The target is a BFN domain-containing protein from Planctomycetota, and the sequence used here may be only one domain of it.

Target sequence: MPVKMQLTRVIISEINDQQAIYLKEVDGVRTFPILIGEFEANIINRRLLEEPPHRPLTHDLLRMVIHALGGEPLEVVVSEIKDHTYFAVLKLQQNDQLIDIDCRPSDAIALSAHYDPPLPIYVAEEVLDEVS

The site combines a strand surface, with R9, I11, A20, Y22, K24, T31, F32, P33 and L35, with loop residues such as E14, I15, Q18 and H84 and the chain's end, from D129 to S132. Much of it is greasy or aromatic, with R9 adding a positive charge.

The binder is a nanobody, numbered sequentially along the chain shown rather than by an antibody scheme.

Starting binder sequence: QVQLQESGGGLVQAGGSLRLSCAASGSSGIFWIMGWYRQAPGKLRELVAAITFYDDTGYADSVKGRFTISRDNAKNTVYLQMNSLKAEDTAVYYCNALNFEGRKLQKYWGQGTQVTVSS

The two are predicted to dock like this:
Amino acid sequence: MPVKMQLTRVIISEINDQQAIYLKEVDGVRTFPILIGEFEANIINRRLLEEPPHRPLTHDLLRMVIHALGGEPLEVVVSEIKDHTYFAVLKLQQNDQLIDIDCRPSDAIALSAHYDPPLPIYVAEEVLDEVS
Amino acid sequence: QVQLQESGGGLVQAGGSLRLSCAASGSSGIFWIMGWYRQAPGKLRELVAAITFYDDTGYADSVKGRFTISRDNAKNTVYLQMNSLKAEDTAVYYCNALNFEGRKLQKYWGQGTQVTVSS
Repeated sequence: MPVKMQLTRVIISEINDQQAIYLKEVDGVRTFPILIGEFEANIINRRLLEEPPHRPLTHDLLRMVIHALGGEPLEVVVSEIKDHTYFAVLKLQQNDQLIDIDCRPSDAIALSAHYDPPLPIYVAEEVLDEVS
Repeated sequence: QVQLQESGGGLVQAGGSLRLSCAASGSSGIFWIMGWYRQAPGKLRELVAAITFYDDTGYADSVKGRFTISRDNAKNTVYLQMNSLKAEDTAVYYCNALNFEGRKLQKYWGQGTQVTVSS
């Protein structure tokens, strides 16, 4: 069963070009980091700090296109880890049809942060077992 | 090469206190998570407490309110202050640390330190 998680922190390192997010169980003790790209880290960080972007961002455009096509995002699932790479699924509904879209966790979580409240984030138990 | 050295275990009476320390050495960058696990005889290893590089903490329900985890990033050292110890806290306590080698998440373990709580 997927475990509900909370984004607790975004890290932008100036020393070694590494950026990460920390996810923590909402109703538990497990926490782990996911390395992400610099652009995704900055996008997520700006949403957490409520700073206005200096130009339109890709994830805001993604949100607008989804809605323009009649889609309704429901949740994000970090679904598996293969060869040290994390995979996520964006779950959305269109015309009463459930659609799963494979994506990077960084992109899915960035999209989630564009909602108020953010989209729920889940992590598959087998991913947590490997990283915790 | 990363090495973890635990200290501070021993024998203590119920209700007493111990402070565990674990120093990480070696050149490997940021230890994104450090923590403590324990394993009692005949039981599975369990997570006791964890702390991120930015001092965000988590505790198992069985120790919440009695144990406090902290870290000193300058020394790459994690601590576990254990108060109000009970017989069921008797176990080997293992220090754990996590970093990234490239994209690969690496976990390191100490040799363990015995904590024995006499009833």

In the starting model, the binder's CDR1 places W32 against the target's I11, A20, Y22 and P33. CDR2 brings Y54 to R9, I11 and Y22, and D56 to R9 as a salt bridge. CDR3 sets F100 on P33 and L35. The structures and the outcomes below are all computed; nothing here has been tested in the laboratory.

Start with the binder's T52 in CDR2, which rests against the target's Y22. The first candidate is T52→N. What is the predicted binding consequence? Decline, and a large one. The model no longer finds a placement it trusts, so N52 has no reliable contacts to describe. Asparagine's more polar side chain may be a poorer neighbor for the tyrosine ring. The starting design remains the best design so far.

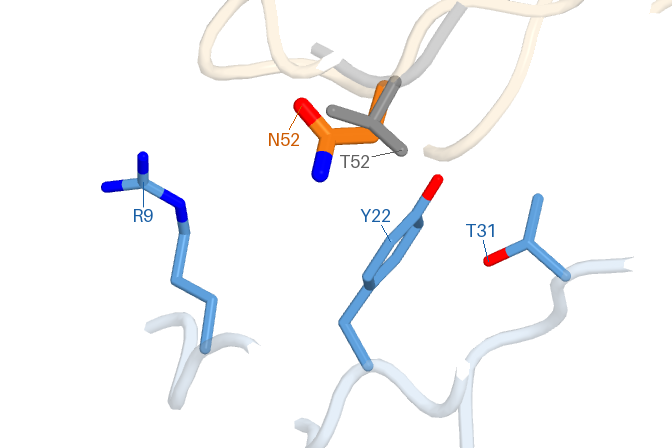
Close-up of T52→N, with the old side chain in gray, the new one in orange and the target's R9, Y22 and T31 in blue. Only one of the repeated predictions is pictured each time, with dashes for its possible hydrogen bonds; the text follows the consensus of the predictions, so the two can differ.

The next candidate is F53→M + Y54→W + K107→Y. In the binder's CDR2, F53 only grazes the target's Y22, while Y54 lies on R9, I11 and Y22. In CDR3, the K107 side chain hydrogen-bonds to the backbone of S132. Do these substitutions improve the predicted complementarity with the target? No, binding is expected to worsen greatly. The variant's pose is too uncertain to read contacts from. One possible factor is that tryptophan is bulkier than tyrosine in a place already filled, but the three substitutions cannot be separated. The best design so far does not change.

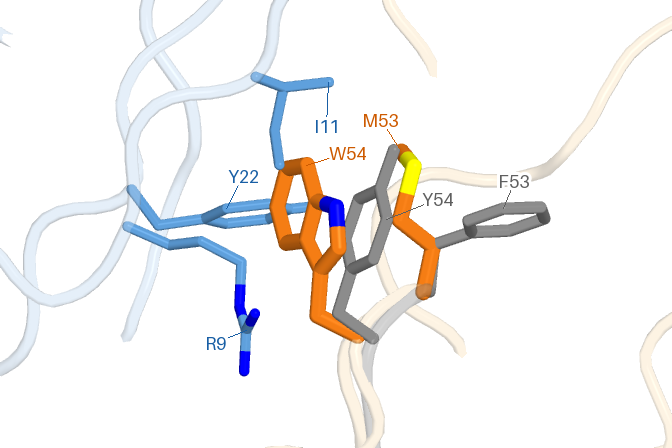
Close-up of Y54→W and F53→M, with the variant laid onto the earlier design's pose and the target's R9, I11 and Y22 drawn.

D56, also in the binder's CDR2, forms a salt bridge with the target's R9. Would you expect D56→A to be a predicted improvement on the best design so far? No, it is a long step backward. The model loses confidence in how the two proteins fit together. Alanine has no charge to offer R9, which probably explains much of the loss. D56 stays.

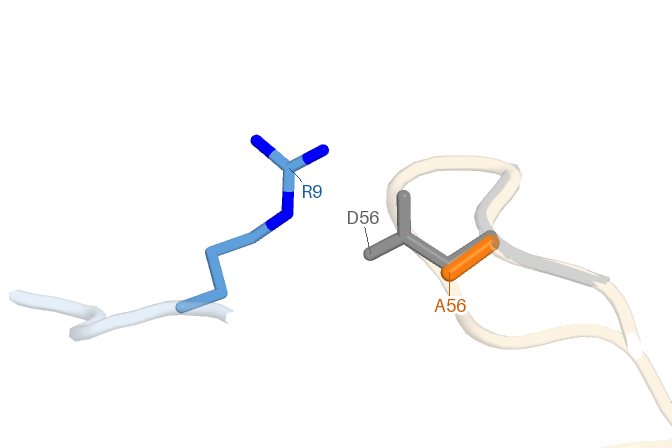
Close-up of D56→A, with the variant laid onto the earlier design's pose and the target's R9 drawn.

In the binder's CDR3, L98 sits on the target's P33. Does L98→H sacrifice predicted binding strength? No, strength is expected to improve. H98 now lies against S132 instead of P33, and elsewhere the binder's I30 gains a contact with I15. That extra hydrophobic contact may be part of the benefit. This candidate becomes the best design so far, so H98 is carried forward.

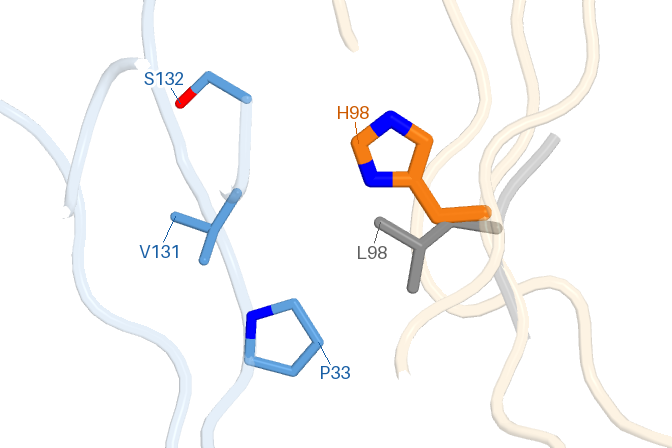
Close-up of L98→H, with the target's P33, V131 and S132 drawn.

W32 in the binder's CDR1 covers the target's I11, A20, Y22 and P33, and its backbone hydrogen-bonds to Y22. What verdict describes the predicted effect of W32→I? Decline, again a large one. No dependable placement emerges for the variant. Isoleucine is also hydrophobic, but it is smaller and lacks an aromatic ring, so it likely covers this broad patch less well. W32 is kept.

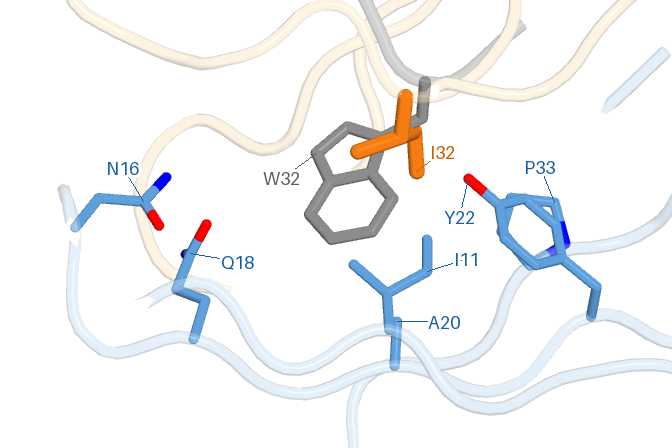
Close-up of W32→I, with the target's I11, N16, Q18, A20, Y22 and P33 drawn.

K104 in the binder's CDR3 lies against the target's H84. Does K104→Q improve predicted complementarity? No, binding is expected to be about the same. Q104 still touches H84 and adds a hydrogen bond to it. That bond may simply offset whatever the longer lysine contributed. The best design so far keeps K104.

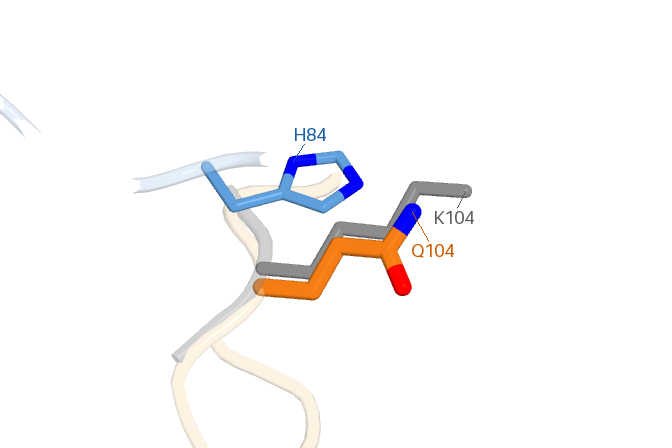
Close-up of K104→Q, with the target's H84 drawn.

Return to D56 and its salt bridge with the target's R9. This time the candidate is D56→W, which swaps a small acid for a large aromatic. Would you call it a predicted improvement on the best design so far? No, it is much worse. Once more the model cannot settle on a pose. Like alanine, tryptophan carries no negative charge to pair with R9, and its size may add a further problem. D56 stays in place.

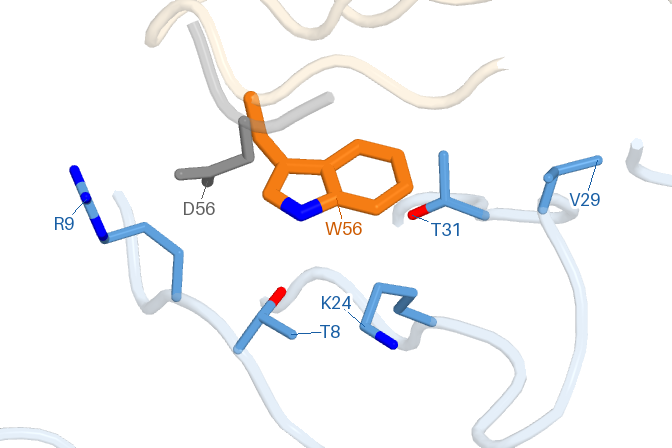
Close-up of D56→W, with the target's T8, R9, K24, V29 and T31 drawn.

F100 in the binder's CDR3 rests on the target's P33 and L35. Does F100→E sacrifice predicted binding strength? Yes, a great deal of it. The variant has no trustworthy pose. A charged glutamate is a poor match for a proline and a leucine, which offer it no partner of opposite charge. F100 is retained.

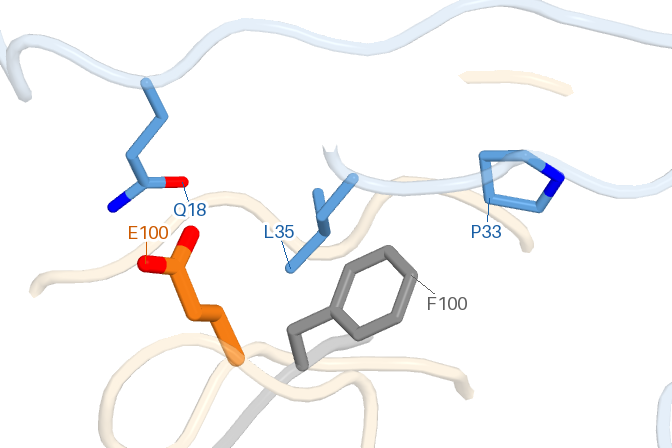
Close-up of F100→E, with the target's Q18, P33 and L35 drawn.

Now take a pair, Y54→F + K104→I. The binder's Y54 touches the target's R9, I11 and Y22, and K104 touches H84. What is the predicted binding consequence? Improvement. F54 and I104 keep the same partners as the residues they replace. Around them, the binder's R103 gains contact with L35 and a side-chain hydrogen bond to its backbone, while L105 moves from V131 to P33 and I33 leaves Y22. The new R103 contacts may help, but the gain cannot be assigned to either substitution. Both are carried forward in the new best design so far.

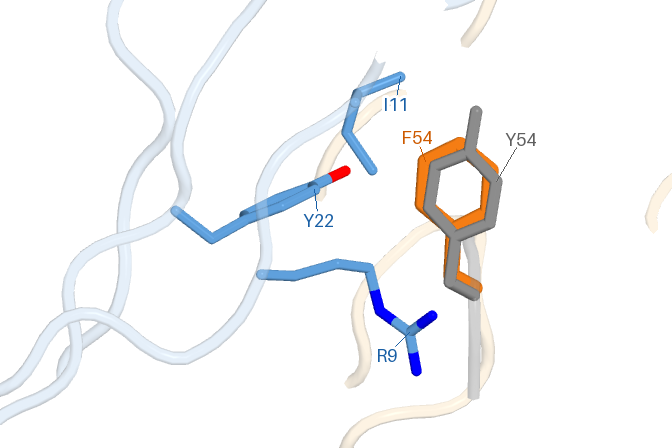
Close-up of Y54→F, with the target's R9, I11 and Y22 drawn.

The following candidate is F54→Y + G58→Y + L105→F. In the binder, F54 covers the target's R9, I11 and Y22, G58 only brushes K24 and V29, and L105 rests on P33. Do the three together improve predicted complementarity? No, binding is expected to worsen. Y54 keeps the contacts of F54, Y58 reaches K24, V29 and T31, and F105 shifts to V131. The binder's R103 loses its hydrogen bond to L35, yet I33 regains Y22 and the backbone of G102 hydrogen-bonds to Q18. With contacts gained as well as lost, the model's contacts do not explain the decline. The best design so far stands.

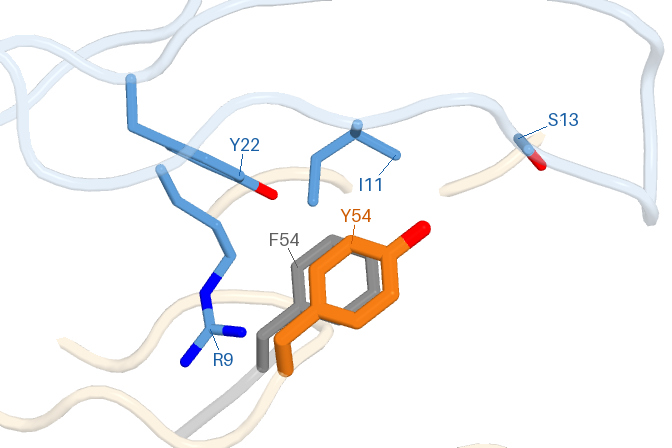
Close-up of F54→Y, with the target's R9, I11, S13 and Y22 drawn.

Consider T57→Q + G102→D. The binder's T57, in CDR2, hardly meets the target's K24, and G102, in CDR3, lies only at the margin of Q18 and L35. Is this candidate predicted to be an improvement on the best design so far? No, it is a large step backward. Q57 still makes only slight contact with K24, and D102 has no steady partner. Some neighboring contacts shift, but not in a way that accounts for so big a drop, and the two substitutions are not separated. Neither is kept.

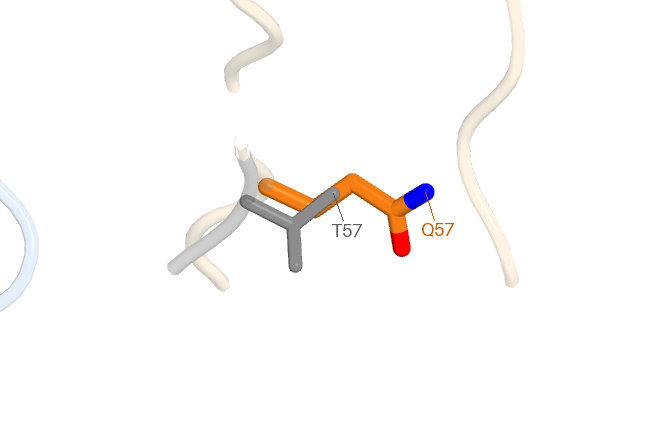
Close-up of T57→Q, where no target residue is close enough to be drawn.

I30 in the binder's CDR1 sits against the target's I15. Does I30→P sacrifice predicted binding strength? No, strength is expected to improve. P30 keeps the contact with I15, while the binder's R103 loses its hydrogen bond to the L35 backbone. The contacts alone therefore do not explain the gain; proline's rigidity, which may steady the loop, is one possibility. P30 joins the best design so far.

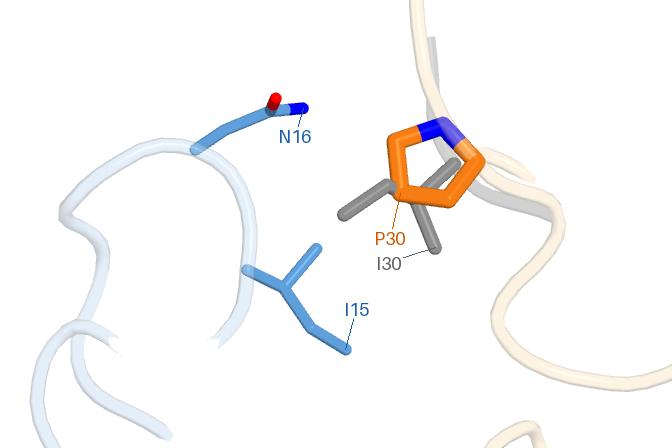
Close-up of I30→P, with the target's I15 and N16 drawn.

Next comes T57→P + H98→L. The binder's T57 makes only slight contact with the target's K24, while the H98 side chain now hydrogen-bonds to the backbone of V131. Name the predicted consequence. Decline, and a steep one. The model offers no reliable pose. Proline may force the CDR2 backbone into a less suitable shape, and leucine cannot replace the histidine's hydrogen bond, but this pair does not show which matters. The best design so far keeps T57 and H98.

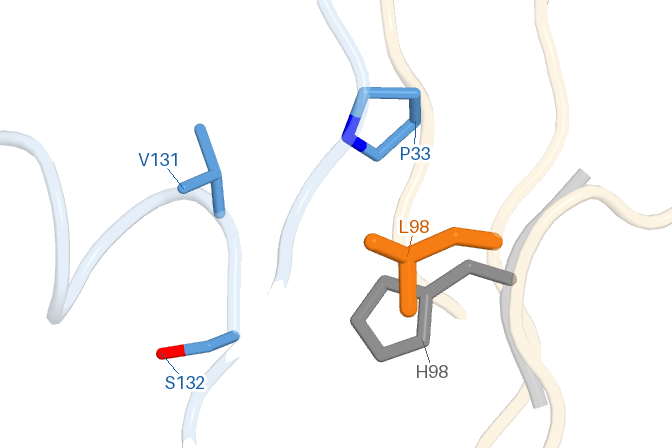
Close-up of H98→L, with the target's P33, V131 and S132 drawn.

H98→L returns in different company: I33→V + F53→Y + H98→L. The binder's I33 touches the target's T31, F32 and P33, F53 rests on I15, and H98 hydrogen-bonds to the V131 backbone. Does this trio improve predicted complementarity? Yes, binding is expected to improve. V33 keeps only T31, Y53 stays on I15, and L98 loses the hydrogen bond, lying loosely near T31, F32, P33 and V131. Elsewhere, the binder's L105 gains V131 and K107 gains S132. Those new contacts near the chain's end may compensate, though no single substitution can take the credit. All three enter the best design so far, returning position 98 to its original leucine.

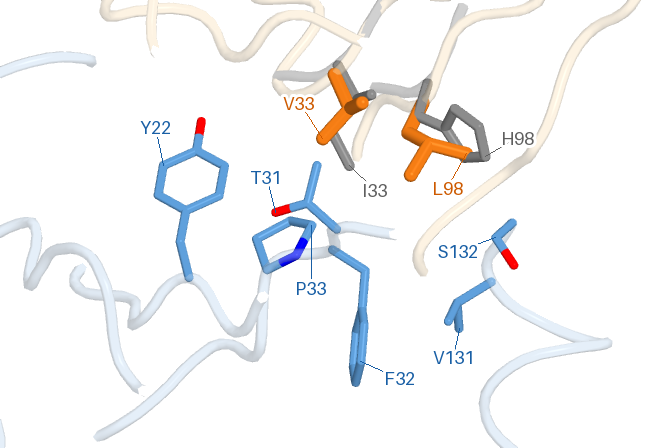
Close-up of I33→V and H98→L, with the target's Y22, T31, F32, P33, V131 and S132 drawn.

Finally, weigh F54→R + R103→T + L105→W. The binder's F54 covers the target's R9, I11, E14, I15 and Y22, R103 lies along L35, and L105 touches P33 and V131. Is this candidate a predicted improvement on the best design so far? No, it falls far behind. The pose becomes too uncertain to interpret. Placing a positively charged arginine near the target's R9 probably invites repulsion, but the other two substitutions may contribute too. None is carried forward.

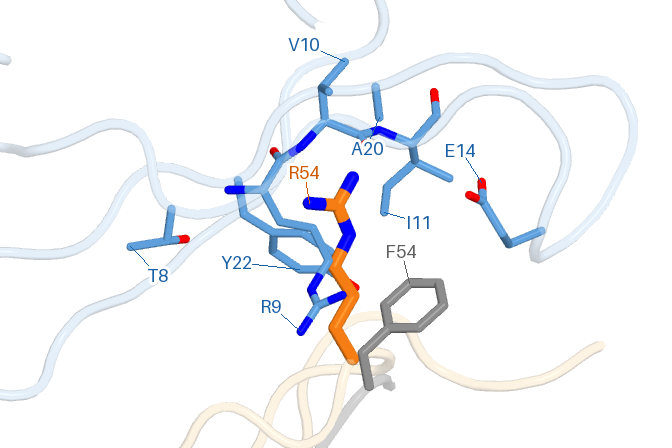
Close-up of F54→R, with the variant laid onto the earlier design's pose and the target's T8, R9, V10, I11, E14, A20 and Y22 drawn.

Which design ends up best overall? It is the one carrying I30→P, I33→V, F53→Y, Y54→F and K104→I relative to the start, and it is predicted to be far better than the starting design.

Final binder sequence: QVQLQESGGGLVQAGGSLRLSCAASGSSGPFWVMGWYRQAPGKLRELVAAITYFDDTGYADSVKGRFTISRDNAKNTVYLQMNSLKAEDTAVYYCNALNFEGRILQKYWGQGTQVTVSS

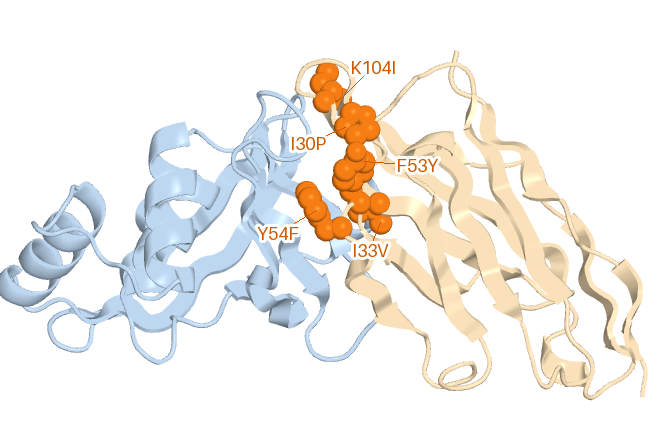
The whole final complex, with the target in pale blue, the binder in pale orange and the side chains that differ from the start shown as orange spheres.

What, then, does this target want from a binder? The predictions favor an aromatic core matched to the greasy strand surface. W32 should stay a tryptophan over I11, A20, Y22 and P33, and F100 should stay hydrophobic on P33 and L35, where a negative charge is costly. At position 54, phenylalanine and tyrosine make the same contacts; tryptophan and arginine appear only in losing combinations, so the case against each is suggestive.

One charge matters clearly: position 56 needs its acid for R9, since both uncharged replacements fail on their own. T52 is also best left alone, at least in preference to asparagine.

The edges are more forgiving. Position 104 accepts lysine or glutamine about equally beside H84, and isoleucine works there within a winning pair. Position 30 favors proline against I15. Position 98 tolerates leucine or histidine, depending on the surrounding design. Because H98→L also appears in a winning trio, T57→P is the likelier culprit in the pair that failed, though this is not proven. Valine at 33 and tyrosine at 53 are supported only as part of that trio.

Keeping T57, G102, R103, L105 and K107 is the cautious choice, because the replacements tried there occur only in losing combinations. Above all, the predictions warn against removing the charge that faces R9, placing charge on the P33 and L35 patch, or shrinking the tryptophan at the center.